Substitutions in a minibinder against MraZ

A tryptophan sits beside a phenylalanine on a helix of the target, in a site that also takes in neighboring strands and loops. The target is MraZ, the division/cell wall cluster transcriptional repressor from Mycoplasmatota, and the design is a helical minibinder of 72 residues. All structures and binding outcomes here are computed, and none is measured at the bench.

Target sequence: MNNIYGQFNRNLDDRNRVILPVKIRDLLGTKFYITIGMNGVIELRSEKEFQKLTESLTYESNFDPLVRKLKRFWLGNSQEIELDSQNRFIIPKTYLDKAAIQKEVLLLGVGDIVEIWNPQVYQQYLDSISEEELLEAANAFASRQNAFK

Starting binder, the initial running best: SAGGMADLTDEQAEAILEVVFYVIEIGPEFAREFFDEDDAEDLRELVEAHPSVYRSHSRRDRDELEELLAAQ

Folding the sequences together gives this model.
């Protein structure tokens, strides 16, 4: 199984480069794809995983409006990245802005992909998800009680 | 698709769902605007035709998609 797991803390240098951890490089390769979500989570995929996804979206029935829309959105939010000789890569400035990253970077291996976060934003996300999960349970319970009034 | 969502392979359905969840992660308001009623119909067909692919996703992801589809 070629899954990537673990947390790695890094800093950007003065040219917005980050050193890719060796364990991640061994699985991701020296050429890979970076995707930005509008929620500010940056995703890295190996060339193999990215091509597998895009080829599955590029079959001959590509006249489906939904599939075309999804493919366009995905490709428009992705870029090819290549490591330099010191295993560093540049994160595009626009991606850094959307991720609220200035210096500190957290890399999370989560199976087939690597996520990149602002560490403080990641902690806030963890705190809010626990809170949201409790709120959703409470709201679902309240809704059932109101339905039986 | 020309043959509908049932004619897709599980691998194609997986790719579609992966990008669908990518859009949903942006936020429920964005996802609601991104997917129209015809898209929702296609997604319902996709999920019904590829149950093993759909169930391989987390409970949280599945609940979010079902909420989106119910809102249409």
């Amino acid at each position: 199984m070629n899954n990537i797991y673990g947390q790695f803390n890094r800093n950007l240098d003065d040219r917005n480069r980050v050193i890719l951890p060796v364990k991640i490089r061994d699985l991701l390769g020296t050429k890979f794809y970076i995707t930005i979500g509008m929620n500010g989570v940056i995703e890295l995929r190996s060339e193999k995983e990215f091509q597998k996804l895009t080829e599955s979206l590029t079959y001959e029935s590509n006249f489906d409006p939904l599939v075309r829309k999804l493919k366009r959105f995905w490709l428009g939010n992705s870029q090819e990245i290549e490591l330099d000789s010191q295993n560093r890569f540049i994160i595009p400035k626009t991606y850094l802005d959307k991720a609220a990253i200035q210096k500190e970077v957290l890399l999370l291996g989560v199976g087939d992909i690597v996520e990149i976060w602002n560490p403080q934003v990641y902690q806030q996300y963890l705190d809010s998800i626990s809170e949201e999960e409790l709120l959703e349970a409470a709201n679902a319970f309240a809704s059932r009680q109101n339905a039986f009034k | 698709s020309a043959g509908g969502m049932a004619d897709l392979t599980d691998e194609q359905a997986e790719a579609i769902l992966e990008v669908v969840f990518y859009v949903i992660e942006i936020g429920p308001e964005f996802a609601r605007e991104f997917f129209d009623e015809d898209d929702a119909e296609d997604l319902r067909e996709l999920v019904e035709a590829h149950p093993s692919v759909y169930r391989s996703h987390s409970r949280r992801d599945r609940d979010e998609l079902e909420e989106l589809l119910a809102a249409q």

Relative to the running best, Y22->S seems to leave predicted complex formation about the same. In binder helix 1, Y22 lies against target T35, I36, G37, F73 and W74 and hydrogen bonds to the I36 backbone. Serine keeps that bond without the ring's packing. Binder V19 picks up target F73, while binder E25 loses its backbone hydrogen bond to target N39. The ring apparently adds little net benefit, and the starting design stays.

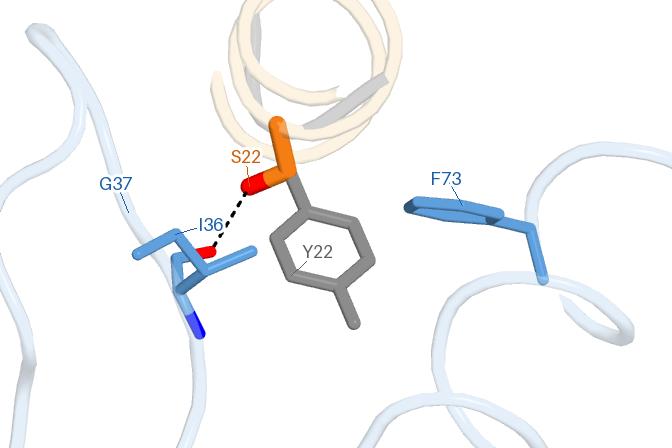
Y22->S near target I36, G37 and F73, with the old binder overlaid on the new pose, the old side chain gray, the new one orange and target residues blue. Only one of the repeated predictions is pictured each time, with dashes for its possible hydrogen bonds; only those that persist from model to model count as bonds in the text.

For L43->V, the predicted shift in binding is essentially none. L43, in binder helix 3, rests on target L66, which the shorter valine only grazes. The bond from binder E25 to target N39 drops out here too. Full contact from position 43 looks dispensable, but the mutant is not kept.

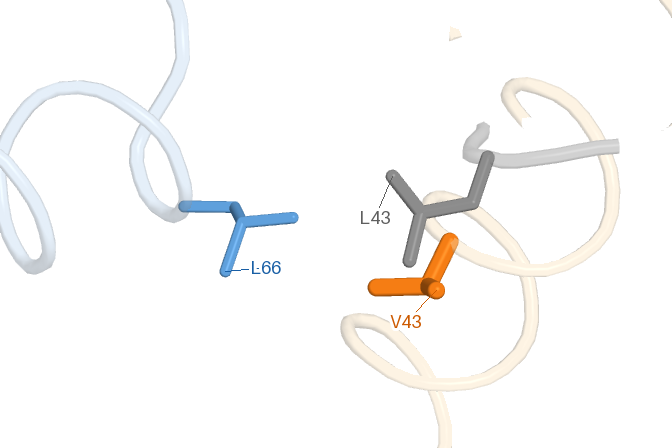
L43->V beside target L66.

Under F34->V, predicted binding is far worse. F34, in binder helix 2, nestles against target K69, L70 and F73, and its backbone hydrogen bonds to K69. The mutant cannot be placed reliably on the target, so its contacts are unknown. Valine probably lacks the reach to fill this space, and its branched side chain is less suited to a helix.

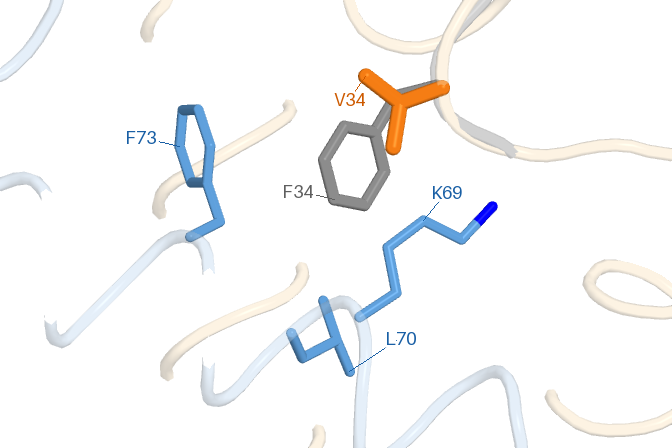
F34->V overlaid on the earlier pose, with target K69, L70 and F73.

When V20->Y is modeled, the complex is greatly destabilized. V20, in binder helix 1, makes a compact hydrophobic contact with target L70. No dependable arrangement emerges with tyrosine. A plausible reading is that a space suited to valine cannot accept a large ring with a polar tip.

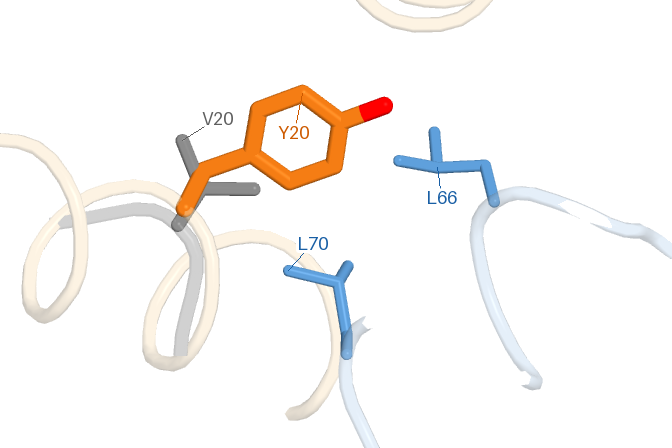
V20->Y overlaid on the earlier pose, with target L66 and L70.

If D39->W is made, binding is expected to be far poorer. D39, in binder helix 3, touches target L66 and forms a salt bridge with target K69. Tryptophan removes the charge and adds considerable bulk. The mutant's position on the target is uncertain, and either change could be responsible.

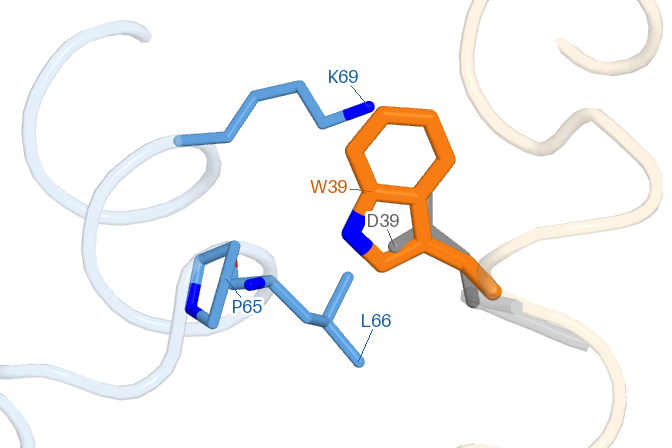
D39->W overlaid on the earlier pose, with target P65, L66 and K69.

Introduce Q12->R + V23->L + E25->R and the prediction is a decline in binding. All three lie in binder helix 1. R12 keeps glutamine's contact with target Y59 and adds target S56, and L23 meets target F73 as valine does. R25 retains the backbone bond to target N39 and turns a like-charge approach to target E43 into a salt bridge. These favorable-looking contacts do not explain the decline, and no single substitution can be blamed.

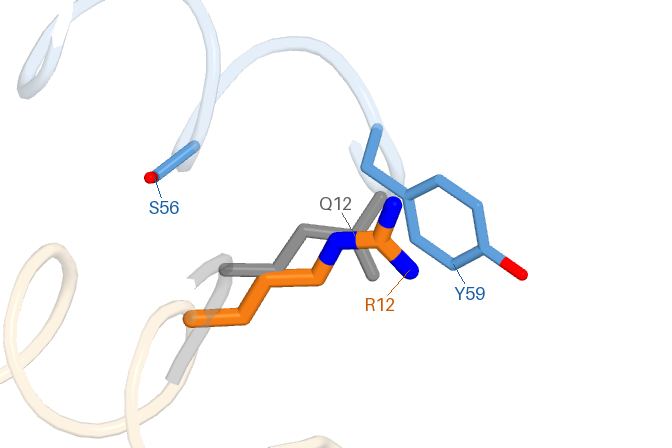
Q12->R with target S56 and Y59.

Relative to the running best, Y22->K is predicted to favor complex formation. The lysine gives up much of tyrosine's packing and its bond to the target I36 backbone, but it still touches target W74 and forms a salt bridge with target E43. That pairing seems to outweigh both the nearby positive charge of target R45 and the lost contacts of binder E25 and F30 with target N39 and F73, respectively. Since serine is neutral here, removing the ring is unlikely to be the whole story. This mutant becomes the running best.

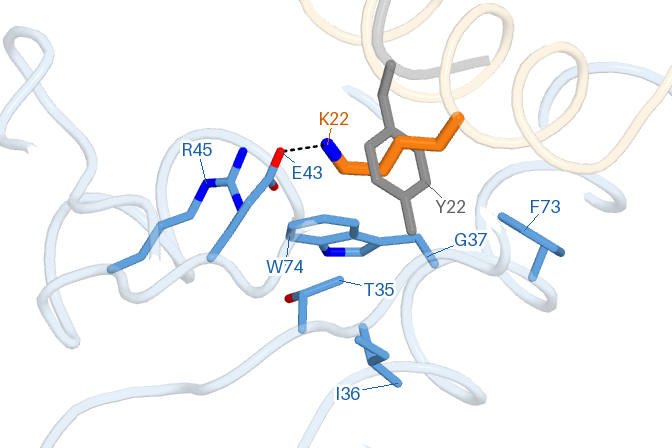
Y22->K among target T35, I36, G37, E43, R45, F73 and W74.

For H57->K, computed binding moves in neither direction. Position 57 lies in a binder loop, and neither side chain holds a lasting contact with the target. Binder E25 slips away from target N39 at no evident cost. H57 stays.

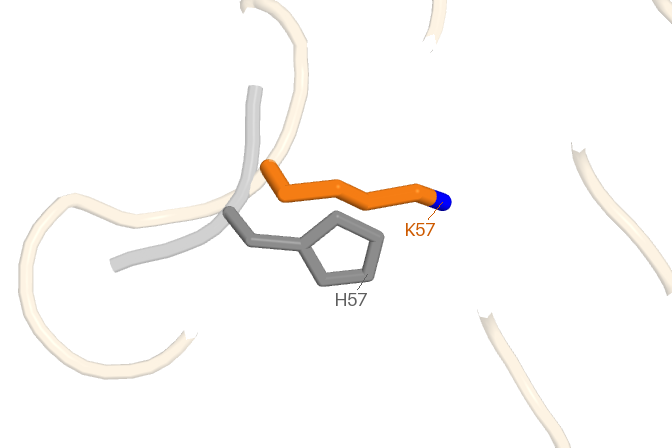
H57->K, with no target residue near enough to draw.

Under D39->V, modeled binding is much worse. Valine contacts target P65, L66 and K69 but cannot make aspartate's salt bridge. Binder D36 pairs with target K69 instead, and binder M5 and E14 reach target D64 and F148. Meanwhile binder A15, I16 and E18 lose target L57, V67 and L53, respectively, suggesting a shift of helix 1. With both a small and a large hydrophobic replacement faring badly, the charge at position 39 probably matters.

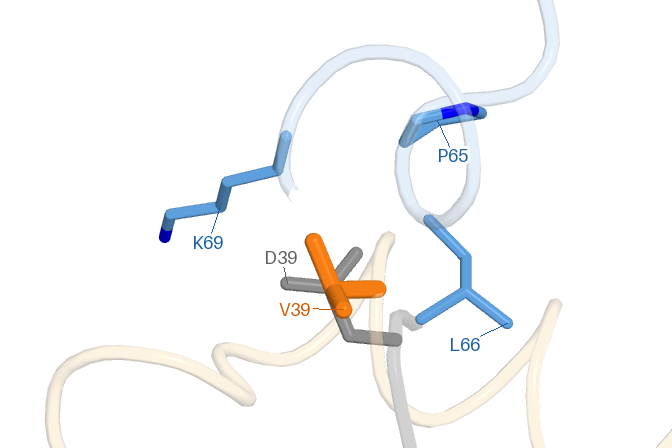
D39->V with target P65, L66 and K69.

When A15->H + V19->F + K22->Y is modeled, the complex is severely destabilized. In the running best, binder A15 fits against target L53, S56 and L57, and binder V19 against target L70, F73 and W74. The mutant has no trustworthy placement. Enlarging both residues may crowd this face of helix 1, and tyrosine cannot form the salt bridge to target E43, but these effects are not separable.

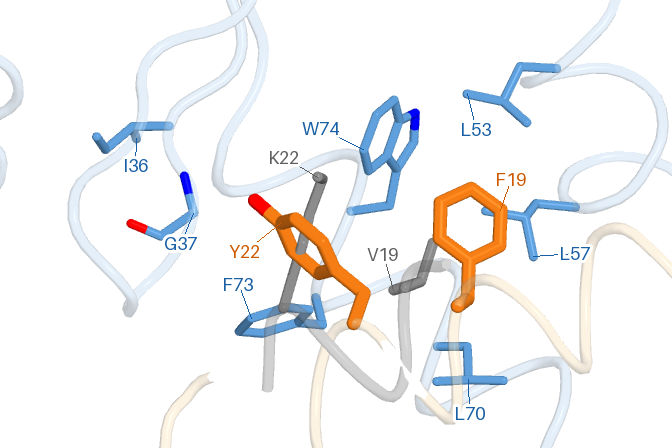
K22->Y and V19->F with target I36, G37, L53, L57, L70, F73 and W74.

If D7->N + I26->Q + S58->M is made, binding is predicted to be better. In binder helix 1, Q26 keeps isoleucine's contact with target F73 and trades target M38 for a hydrogen bond to target K98. In the binder loops, M58 reaches target I129 where serine has no stable partner, and position 7 stays unengaged. Binder F30 also regains target F73. The gain belongs to the set, and all three substitutions enter the running best.

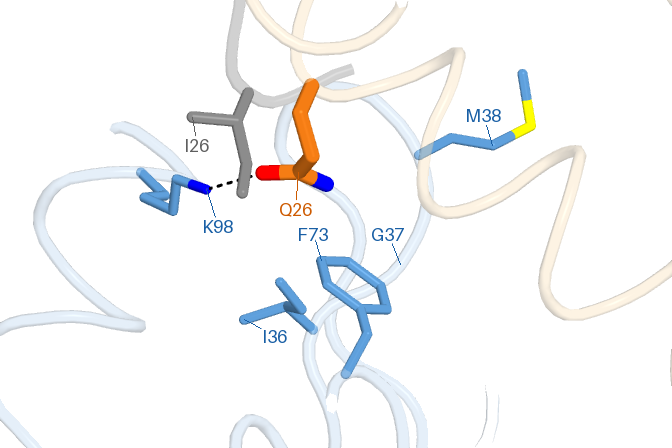
I26->Q with target I36, G37, M38, F73 and K98.

Introduce D42->S and there is no real shift in predicted binding. D42, in binder helix 3, sits near the like-charged target D64. Serine removes that pairing and only brushes target D64 and L66. Any repulsion here may be weak, perhaps screened by water. D42 is retained.

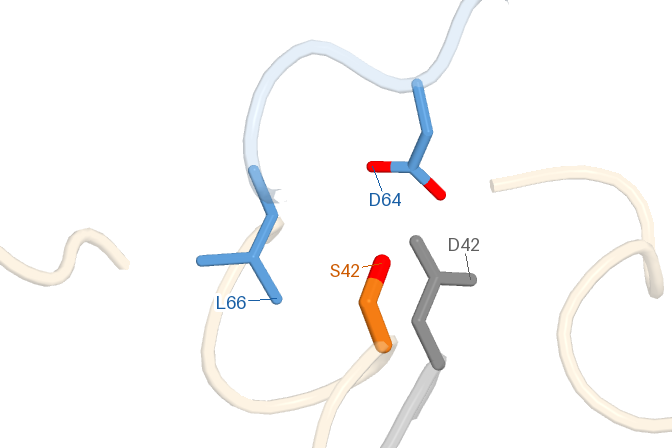
D42->S beside target D64 and L66.

Relative to the running best, K22->D seems to strongly disfavor the modeled complex. The salt bridge to target E43 disappears, and aspartate makes only glancing contact with target G37, M38, F73 and W74. Binder V19 gains target F73 without rescuing the mutant. Charge complementarity with target E43 would fit the series at position 22: lysine does best, uncharged tyrosine and serine are alike, and aspartate falls far below lysine.

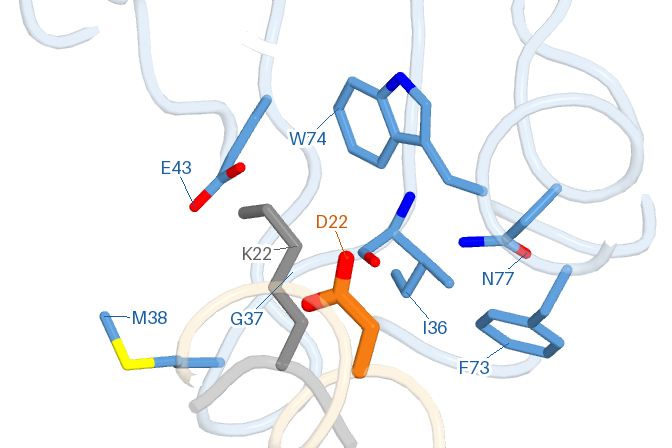
K22->D among target I36, G37, M38, E43, F73, W74 and N77.

For F34->A, the direction of predicted binding is steeply downward. Alanine preserves the backbone hydrogen bond to target K69 but loses the ring's packing against target K69, L70 and F73. Elsewhere, binder I16 gains target L70 and binder Q12 loses target S56. Together with the valine mutant, this points to the large side chain as the main contribution of position 34.

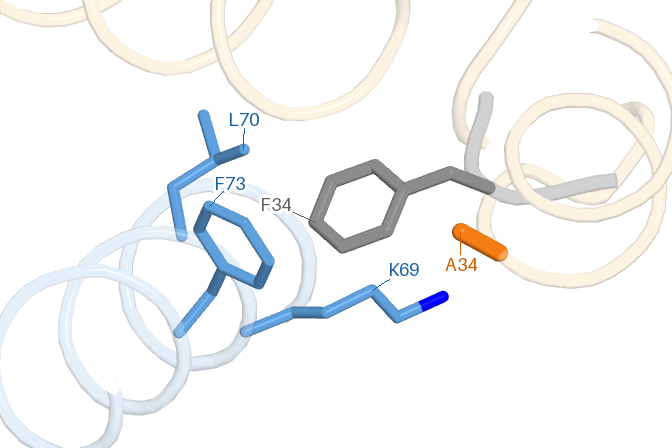
F34->A with target K69, L70 and F73.

Under A2->T, computed binding is essentially unaffected. Neither residue, in the binder's N-terminal loop, engages the target consistently. Binder E11 and E14 acquire contacts with target F148, with no apparent benefit. The running best is unchanged.

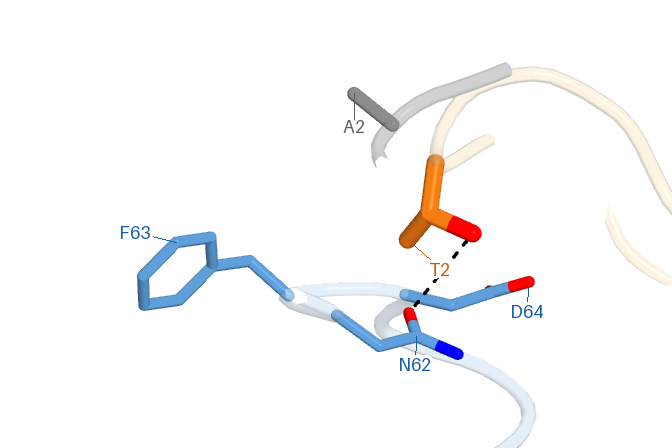
A2->T near target N62, F63 and D64, with the old binder overlaid on the new pose.

When E18->K + F30->H + R60->K is modeled, the complex is destabilized. In binder helix 1, K18 puts a positive charge beside target R45, where glutamate makes a salt bridge, although it also ends a like-charge approach to target E43. In helix 2, H30 retains little of phenylalanine's contact with target F73. In helix 5, K60 loses arginine's salt bridges to target E132 and E133 despite having the same charge. Any of these losses could contribute.

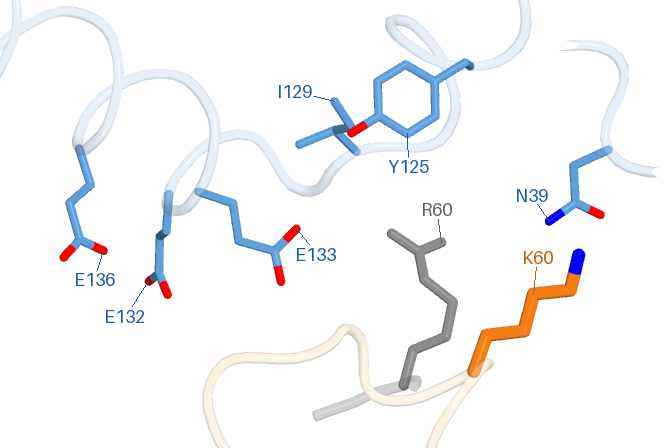
R60->K with target N39, Y125, I129, E132, E133 and E136.

If E18->P + E25->P + Q26->F is made, binding is expected to be much poorer. In the running best, binder E18 pairs with target R45, binder E25 leans on target M38, and binder Q26 contacts target F73 and K98. The mutant yields no reliable binding geometry. Proline lacks the backbone hydrogen that a helix uses for bonding, so disruption of helix 1 is plausible, though the lost polar contacts and added ring may also count.

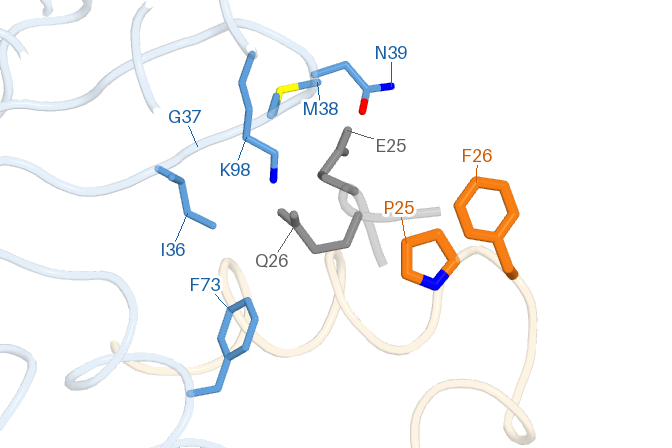
Q26->F and E25->P overlaid on the earlier pose, with target I36, G37, M38, N39, F73 and K98.

Introduce E25->S and what you get is an improvement in predicted binding. Where glutamate touches only target M38, serine lies against both M38 and N39 and hydrogen bonds to the N39 backbone. Binder K22 also gains contact with target I36. A small polar side chain may let helix 1 settle more snugly against this strand and loop of the target. S25 joins the running best.

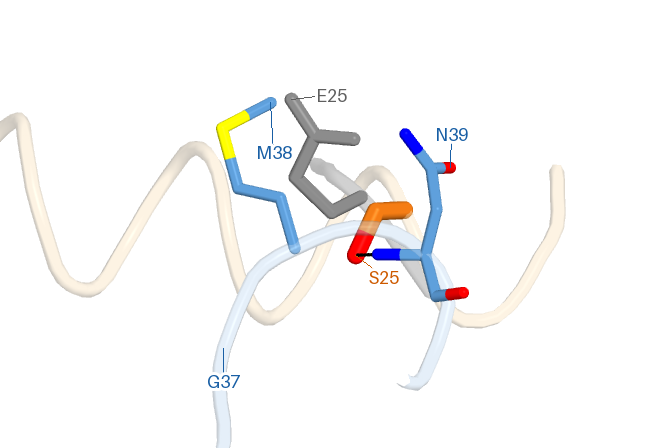
E25->S with target G37, M38 and N39.

Relative to the running best, K22->Y + F30->V + F34->M is predicted to disfavor complex formation by a wide margin. Y22 contacts target T35, I36, F73, W74 and N77 and bonds to the I36 backbone, but forfeits the salt bridge to target E43. V30 still meets target F73. M34 keeps target F73 and the backbone bond to target K69, yet no longer packs against K69 or L70. Binder E18 and F21 also lose target L53 and M38. The result agrees with the single mutants at positions 22 and 34, without showing how the cost divides.

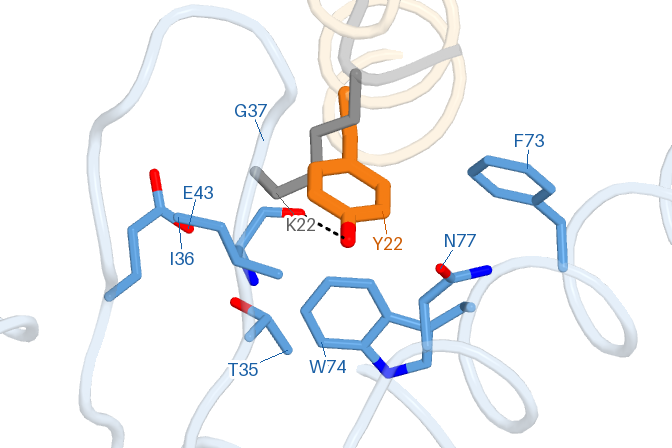
K22->Y with target T35, I36, G37, E43, F73, W74 and N77.

The best design overall carries D7->N + Y22->K + E25->S + I26->Q + S58->M. Its predicted binding is far better than that of the start, and its interface is modeled with confidence.

Final binder: SAGGMANLTDEQAEAILEVVFKVISQGPEFAREFFDEDDAEDLRELVEAHPSVYRSHMRRDRDELEELLAAQ

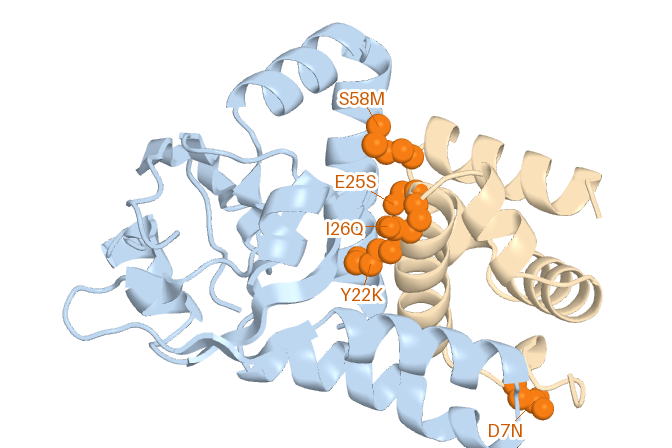
The whole final complex, with the target pale blue, the binder pale orange and side chains that differ from the start as orange spheres.

The predictions favor a binder that covers the hydrophobic patch of target L66, L70, F73 and W74 with closely fitted side chains. Binder helix 1 supplies compact residues at A15, V19, V20 and V23. Helix 2 supplies F30 and F34, with the strongest evidence for a large aromatic ring at position 34, and binder F35 extends the cover.

Around that patch, they favor matched polar groups: lysine at binder position 22 for target E43, aspartate at 39 for target K69, and serine at 25 for the target N39 backbone. Binder E18 opposite target R45 looks worth keeping, though it is changed only in combinations. Binder N7, Q26 and M58 are supported only as a group, and the contacts with target K98 and I129 do not persist in the final model.

The substitutions to avoid are a small residue at binder position 34, a bulky ring at 20, an acid at 22 and a hydrophobic residue at 39. Combined mutants also caution against enlarging positions 15 and 19 together or putting prolines in helix 1. The changes tried at positions 2, 42, 43 and 57 make little predicted difference, and added contacts alone are a poor guide to a better design.